Biochemist: The target is an AAA+ ATPase domain-containing protein from Bacteroidales: MAKALSNRNVCDANFKVADFTGEWLATFGKPELRGAWIIFGESGSGKTHFALSLLAYLTQFVDKAAYDTIEQGLSLSFKNSWLDANMAEVGNKVVVYSKEQIPALRERLRKRKSPQVVVIDSITALVGFTRSTFASLMDEFPDKLFIFIAHEENGKPYPAVARHVRKLAEVKIRVEGFKAYPTTRFATAEGGGEEFVIWPEGAAKYYAQIIDKETNQ

The starting minibinder is: MTPEERLAEKLDRPEYLLLPRAFLEYLRAQVKFFQAEARTAGGEERAQALRNIAINREMIAEVERELA

The two are predicted to dock like this:
């Protein structure tokens, strides 16, 4: 039927891809800034620094963004990540929420001029976050981008709902040794899929230590 | 070495020596944002705004102690 195309399909066709450049283009391609992305890795791998740096970059494409620091809260470790990521440049474009669960977050996001991009750090710290909760969140806010942070266990996101989010995410970033390793649906002939070096000195030390172990064994 | 000096060396950008003071300014702006929310909200929304105010003020005090 000619009317089988929904208003949702027409809205999706009207969303613009973000014109990423440089190393962001090389890693992400040219993404739509909506739906779900996931960043996962072990503690100390550089996940929070990468997420903040990414959010800072995204502020040139959106008017407002939010970082919900649920696991750490607004703490000394979050401060160190904020400083490392040079968040001073983004000022009031990013709001930081401390330990807000999904119900509180939904109320904020229903308001006019609410953030277009929301980082959720981390899935492990969400109470009662199920596949159903994730699905309903995506359905309620189809024009927003949610960037989920997850812990890693045995090379995969943890817990099981985080693995579910990974399966559906359009951008998946594994962080190890201060490098980000992407899988992106937005790769183009111009870029997408290349690793991102979060901290050159830290990455060099990390991978040198791994090479030394393998050589000496 | 101070946290600011470590960050400046890591990023090779001397303007980053001012980042803890920029963080204080950011936290103070956050307090103003949540104060405005608290004035117009009730119930759980107001309670959440007040919790965010308290946490931001706690971090302000901590950073001020580091800079003293």
């Amino acid at each position: 039927m000619a009317k089988a195309l929904s208003n949702r399909n027409v809205c999706d066709a009207n969303f613009k891809v973000a014109d990423f450049t440089g190393e962001w283009l090389a890693t992400f391609g040219k993404p739509e800034l909506r739906g779900a992305w996931i960043i996962f890795g072990e503690s100390g791998s550089g996940k929070t620094h990468f997420a903040l740096s990414l959010l800072a970059y995204l502020t040139q494409f959106v008017d407002k963004a939010a970082y919900d620091t649920i696991e750490q809260g607004l703490s000394l470790s979050f401060k160190n990540s904020w400083l490392d990521a040079n968040m001073a440049e983004v000022g009031n474009k990013v709001v930081v929420y401390s330990k807000e669960q999904i119900p509180a977050l939904r109320e904020r996001l229903r308001k006019r001029k609410s953030p277009q991009v929301v980082v959720i750090d981390s899935i492990t710290a969400l109470v009662g976050f199920t596949r159903s909760t994730f699905a309903s969140l995506m359905d309620e806010f189809p024009d927003k981008l949610f960037i989920f942070i997850a812990h890693e266990e045995n090379g995969k996101p943890y817990p099981a709902v985080a693995r579910h989010v990974r399966k559906l995410a359009e951008v998946k970033i594994r962080v190890e040794g201060f490098k980000a390793y992407p899988t992106t649906r937005f790769a183009t002939a111009e870029g997408g899929g290349e690793e991102f070096v979060i901290w050159p000195e830290g990455a060099a030390k990390y991978y040198a230590q791994i090479i030394d172990k393998e050589t000496n064994q | 070495m101070t946290p600011e000096e470590r960050l400046a060396e890591k990023l090779d950008r001397p303007e980053y020596l001012l980042l803890p003071r920029a963080f204080l300014e950011y936290l103070r702006a956050q307090v103003k944002f949540f104060q405005a929310e608290a004035r117009t909200a009730g119930g759980e929304e107001r309670a959440q705004a007040l919790r965010n105010i308290a946490i931001n003020r706690e971090m302000i005090a901590e950073v001020e102690r580091e800079l003293a």

Structural biologist: All structures and binding changes here are computational predictions, not experimental observations.

Biochemist: What do Tyr16Leu and Asn52Tyr do to the binder?

Structural biologist: This mutant scores far below the starting design. Originally, Tyr16 hydrogen-bonds to target Asn86, and Asn52, in helix 3, to target Glu100 and the Ser98 backbone. A bulky ring may disrupt that second site, but the mutant cannot be placed reliably, and either substitution could be responsible.

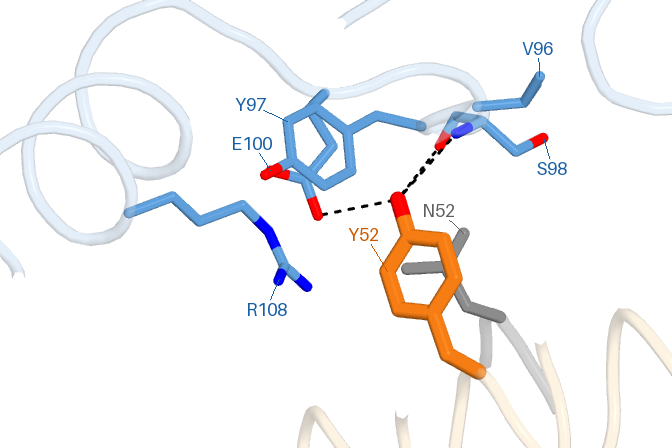
Asn52Tyr near target Ser98 and Glu100, with the old side chain gray, the new one orange and target residues blue. In every panel, a dashed line is a polar contact in that particular model; the description keeps to bonds found in a majority of the models.

Biochemist: And Phe23Asp, in helix 2?

Structural biologist: The predicted effect is strongly negative. Phe23 rests against target Lys79 and Trp82. No dependable binding mode emerges with aspartate, probably because a short, charged group cannot replace the ring's nonpolar surface.

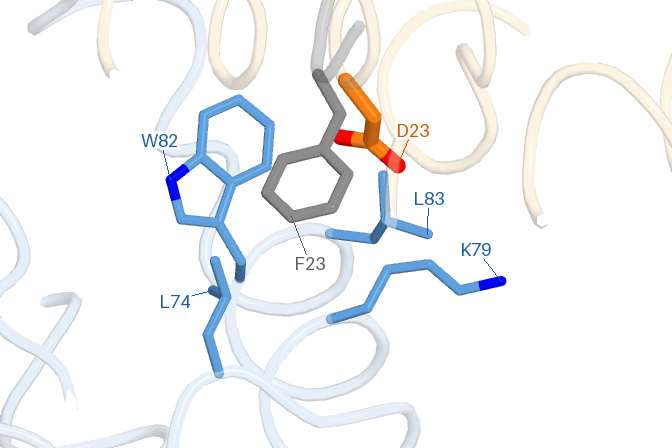
Phe23Asp overlaid on the earlier pose, beside target Lys79 and Trp82.

Biochemist: What about Phe23Met with Ile55Asn?

Structural biologist: It scores below the starting design, and its placement is uncertain. Methionine may partly substitute for the ring, while asparagine puts a polar group where Ile55 met target Leu74. Their effects cannot be separated.

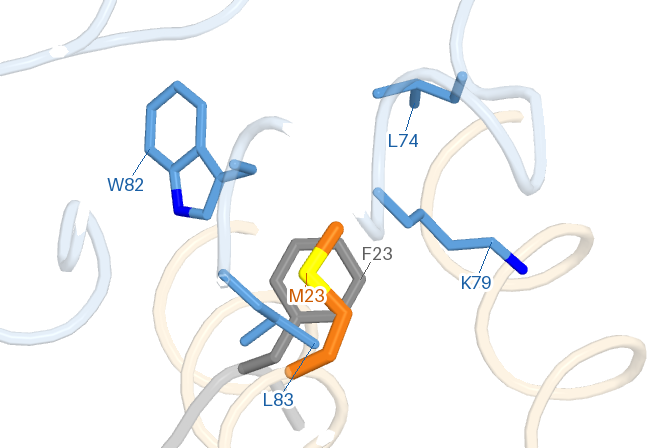
Phe23Met among target Leu74, Lys79, Trp82 and Leu83.

Biochemist: How does Tyr16Ser with Ile55Ala fare?

Structural biologist: It scores far above the starting design and becomes the current lead. Ser16 gives up the bond to target Asn86, and Ala55 only grazes target Leu74 and Ser98. Binder Leu27 and Met59 also lose their packing against Leu74, and binder Gln48 its hydrogen bond to target Glu100. These losses do not explain the improvement.

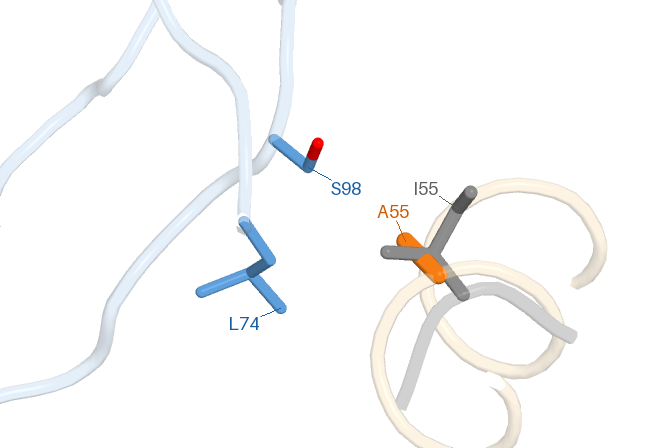
Ile55Ala beside target Leu74 and Ser98.

Biochemist: On that background, what about Phe34Ile and Glu45Val?

Structural biologist: The pair has a large negative predicted effect. In the current lead, Phe34 lies against target Tyr97, and Glu45 forms a salt bridge with target Lys111, though near the target's like-charged Glu107. Losing the ring or the bridge could matter, but the mutant gives no trustworthy complex to inspect.

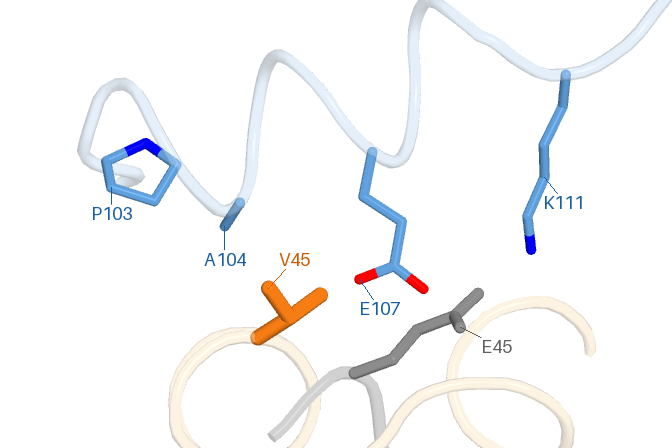
Glu45Val near target Glu107 and Lys111.

Biochemist: What does Phe33Tyr do?

Structural biologist: It scores about level with the current lead, so Phe33 stays. Both rings contact target Val95. The added hydroxyl hydrogen-bonds to target Lys64 and the binder shifts, without net benefit, perhaps because the bond merely replaces interactions with water.

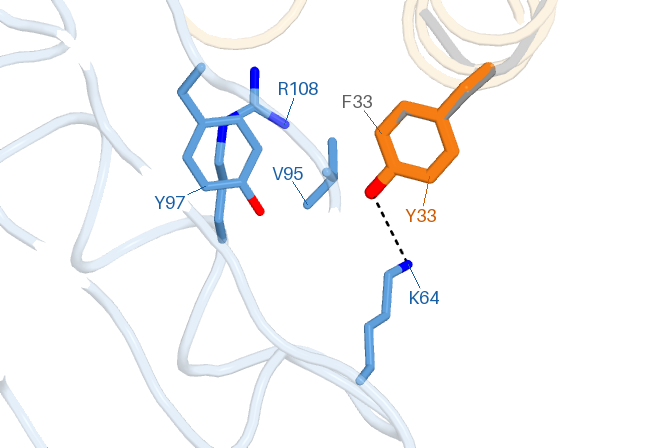
Phe33Tyr with target Lys64 and Val95.

Biochemist: And Tyr26Trp together with Gln30Glu?

Structural biologist: That mutant scores far below the current lead, with no well-defined docking arrangement. Tyr26 sits against target Trp82 and Val96 and hydrogen-bonds to the target backbone at Val94 and Val96. Binder Gln30 also bonds to the Val96 backbone. Tryptophan may fit poorly, and charged glutamate cannot donate a hydrogen bond as glutamine can.

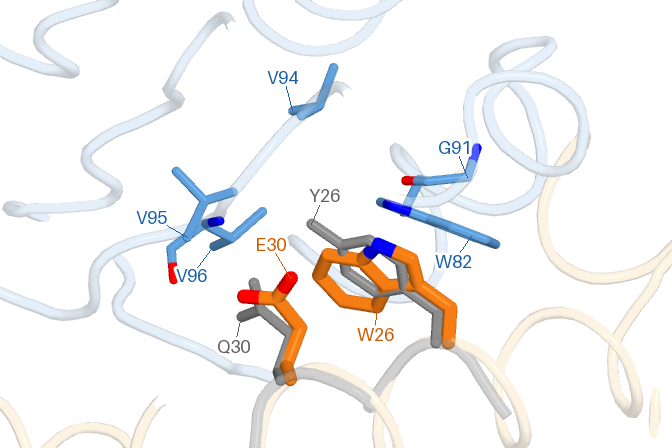
Tyr26Trp and Gln30Glu overlaid on the earlier pose, near target Trp82, Val94 and Val96.

Biochemist: How about Phe33Arg?

Structural biologist: Its predicted effect is strongly negative, and the binder's position becomes uncertain. Phenylalanine and tyrosine both cover target Val95, so an uncharged ring seems to suit this spot. Arginine might also be repelled by target Lys64.

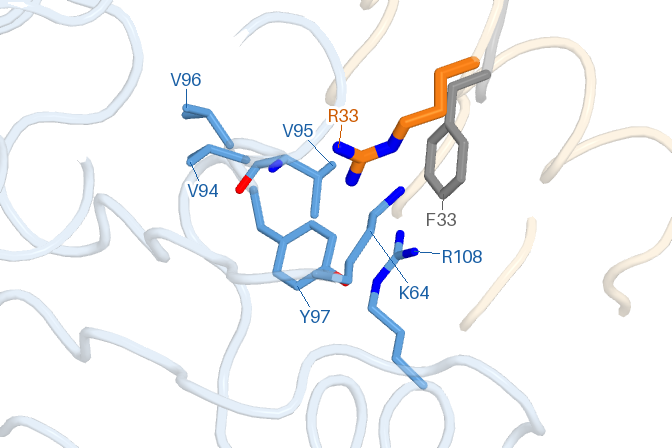
Phe33Arg superimposed on the earlier pose, near target Lys64, Val95 and Arg108.

Biochemist: What happens with Glu4Met and Phe34Leu?

Structural biologist: Together they score far below the current lead. Glu4, in helix 1, contacts target Tyr206, and Phe34 meets target Tyr97; the new contacts cannot be assigned reliably. Both mutants lacking Phe34 fare badly, suggesting that its flat ring matters, although each carries another substitution.

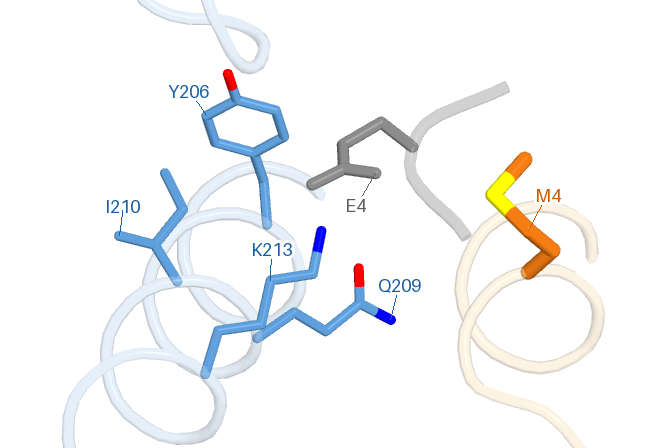
Glu4Met overlaid on the earlier pose, near target Tyr206 and Ile210.

Biochemist: And Leu11Glu, also in helix 1?

Structural biologist: The predicted effect is positive, and it is carried forward. Leu11 only brushes target His49 and Asp84, and glutamate has no persistent partner on the target. A charged side chain may suit a position largely outside the interface, but the contacts give no clear reason.

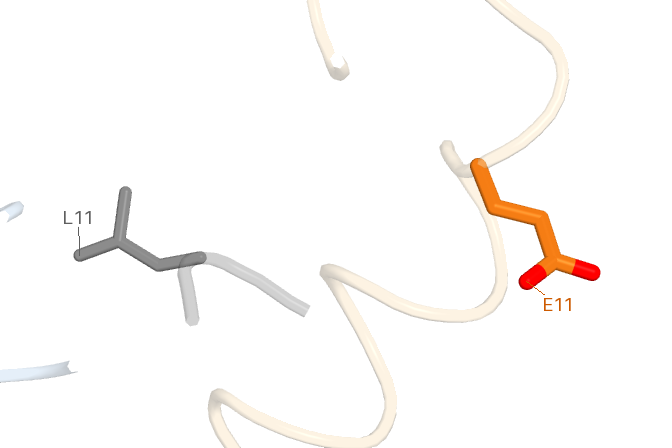
Leu11Glu with the old binder overlaid on the new pose and no target residue close enough to draw.

Biochemist: What comes of Pro20Leu with Tyr26Phe?

Structural biologist: This mutant scores above the current lead and replaces it. Binder position 20 makes only marginal contact with target Leu83, before and after. Phe26 stays against target Trp82 and Val96, giving up tyrosine's backbone hydrogen bonds and its contact with target Gly91. Removing proline may steady helix 2, or the site may prefer a less polar ring; neither substitution is tested alone.

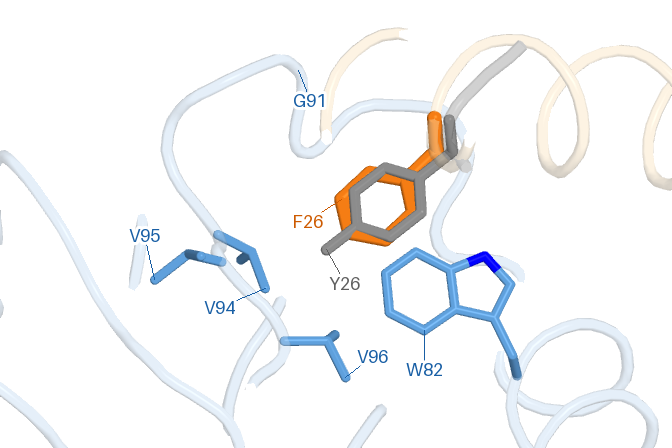
Tyr26Phe among target Trp82, Gly91, Val94 and Val96.

Biochemist: From there, what about Phe26Trp and Asn52Leu?

Structural biologist: The predicted effect is negative, and large. Trp26 keeps the contacts with target Trp82 and Val96 and adds a hydrogen bond to the target's Val94 backbone. Leu52 leans on target Tyr97 and Ser98 but cannot make asparagine's hydrogen bonds to target Ser98 and Glu100. That loss, or tryptophan's bulk, may be the cost.

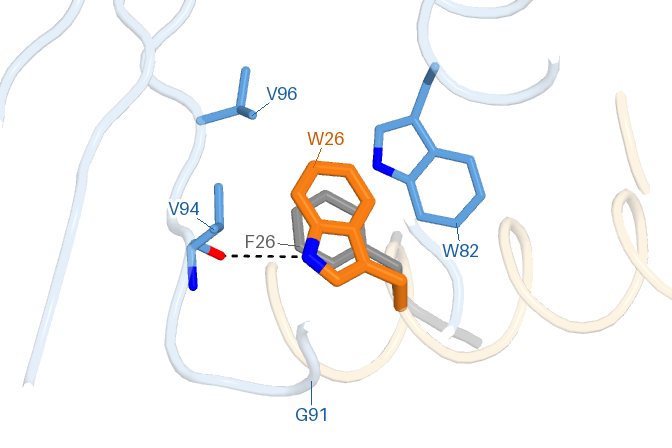
Phe26Trp beside target Trp82, Val94 and Val96.

Biochemist: How do Glu37Tyr and Glu66Thr compare?

Structural biologist: They score far below the current lead. The glutamates form salt bridges with target Arg108 and Lys79, respectively. Tyr37 still touches Arg108, while Thr66 hardly reaches Lys79. Binder Glu11 gains a bridge to Lys79, apparently too little to offset the lost charge pairing.

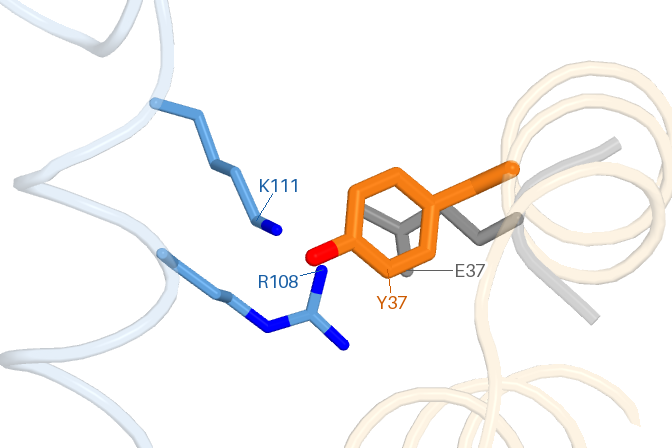
Glu37Tyr near target Arg108 and Lys111.

Biochemist: What about Phe23Tyr?

Structural biologist: The predicted effect is roughly neutral, and Phe23 is retained. Either ring nestles against target Lys79, Trp82 and Leu83, suggesting that the aromatic surface does the work and the hydroxyl is simply tolerated.

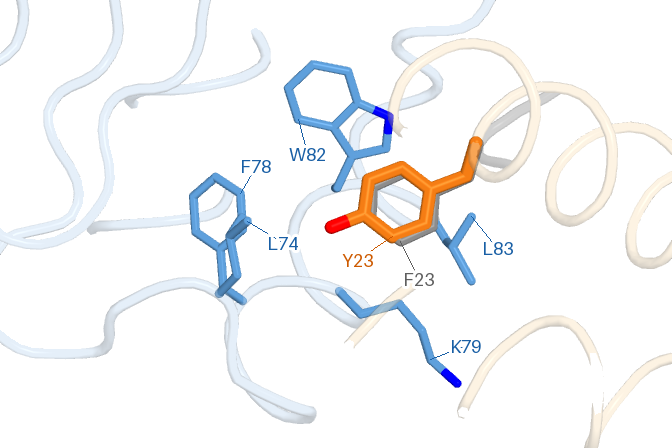
Phe23Tyr with target Lys79, Trp82 and Leu83.

Biochemist: And Asn52Asp?

Structural biologist: It scores below the current lead. Aspartate keeps the bond to the target's Ser98 backbone and gains a salt bridge with target Arg108, while binder Met1 picks up contact with target Trp199. However, the hydrogen bond to target Glu100 gives way to neighboring negative charges, whose repulsion probably outweighs those gains.

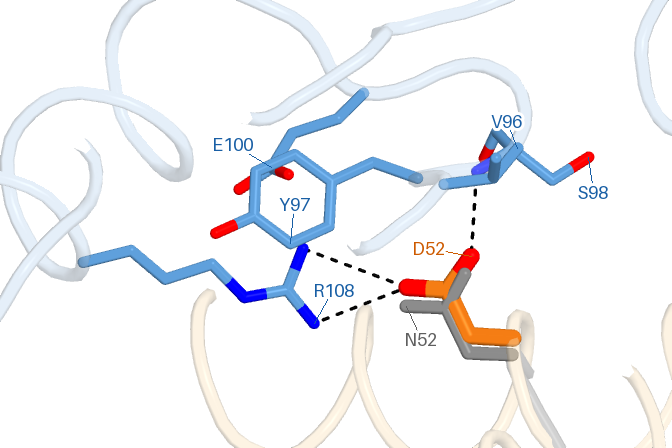
Asn52Asp near target Ser98, Glu100 and Arg108.

Biochemist: Which design ranks highest overall?

Structural biologist: The one carrying Leu11Glu, Tyr16Ser, Pro20Leu, Tyr26Phe and Ile55Ala. It scores far above the starting design, and its interface is predicted with confidence.

Its sequence is: MTPEERLAEKEDRPESLLLLRAFLEFLRAQVKFFQAEARTAGGEERAQALRNIAANREMIAEVERELA

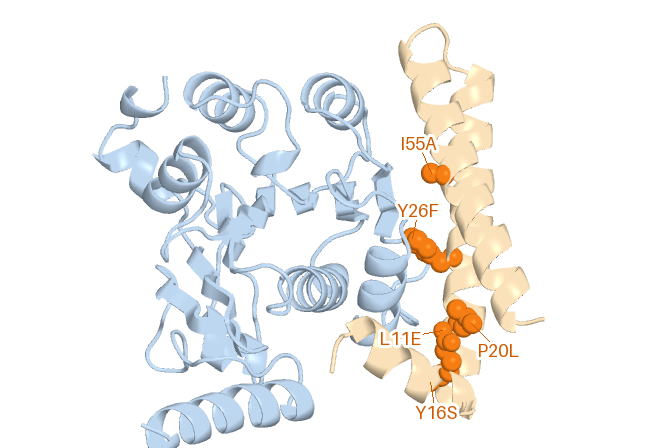
The final complex, with the target pale blue, the binder pale orange and side chains that differ from the start as orange spheres.

Biochemist: So what does this target want from a binder?

Structural biologist: The predictions favor an aromatic face on helix 2: Phe23 and Phe26 around target Trp82, Phe33 on target Val95, and probably Phe34 on target Tyr97. Tyrosine is tolerated at binder positions 23 and 33.

They also favor matched polar partners, most clearly a neutral amide at position 52 for target Ser98 and Glu100. Paired substitutions suggest keeping Gln30 for the target's Val96 backbone, and glutamates at 37, 45 and 66 for target Arg108, Lys111 and Lys79. Small residues at binder positions 16 and 55 are favored together, as is glutamate at 11.

The predictions argue against aspartate at 23 or 52 and arginine at 33 and, less directly, against tryptophan at 26, aliphatic residues at 34 and bulky ones at 52. An extra hydrogen bond or salt bridge does not by itself mean stronger predicted binding.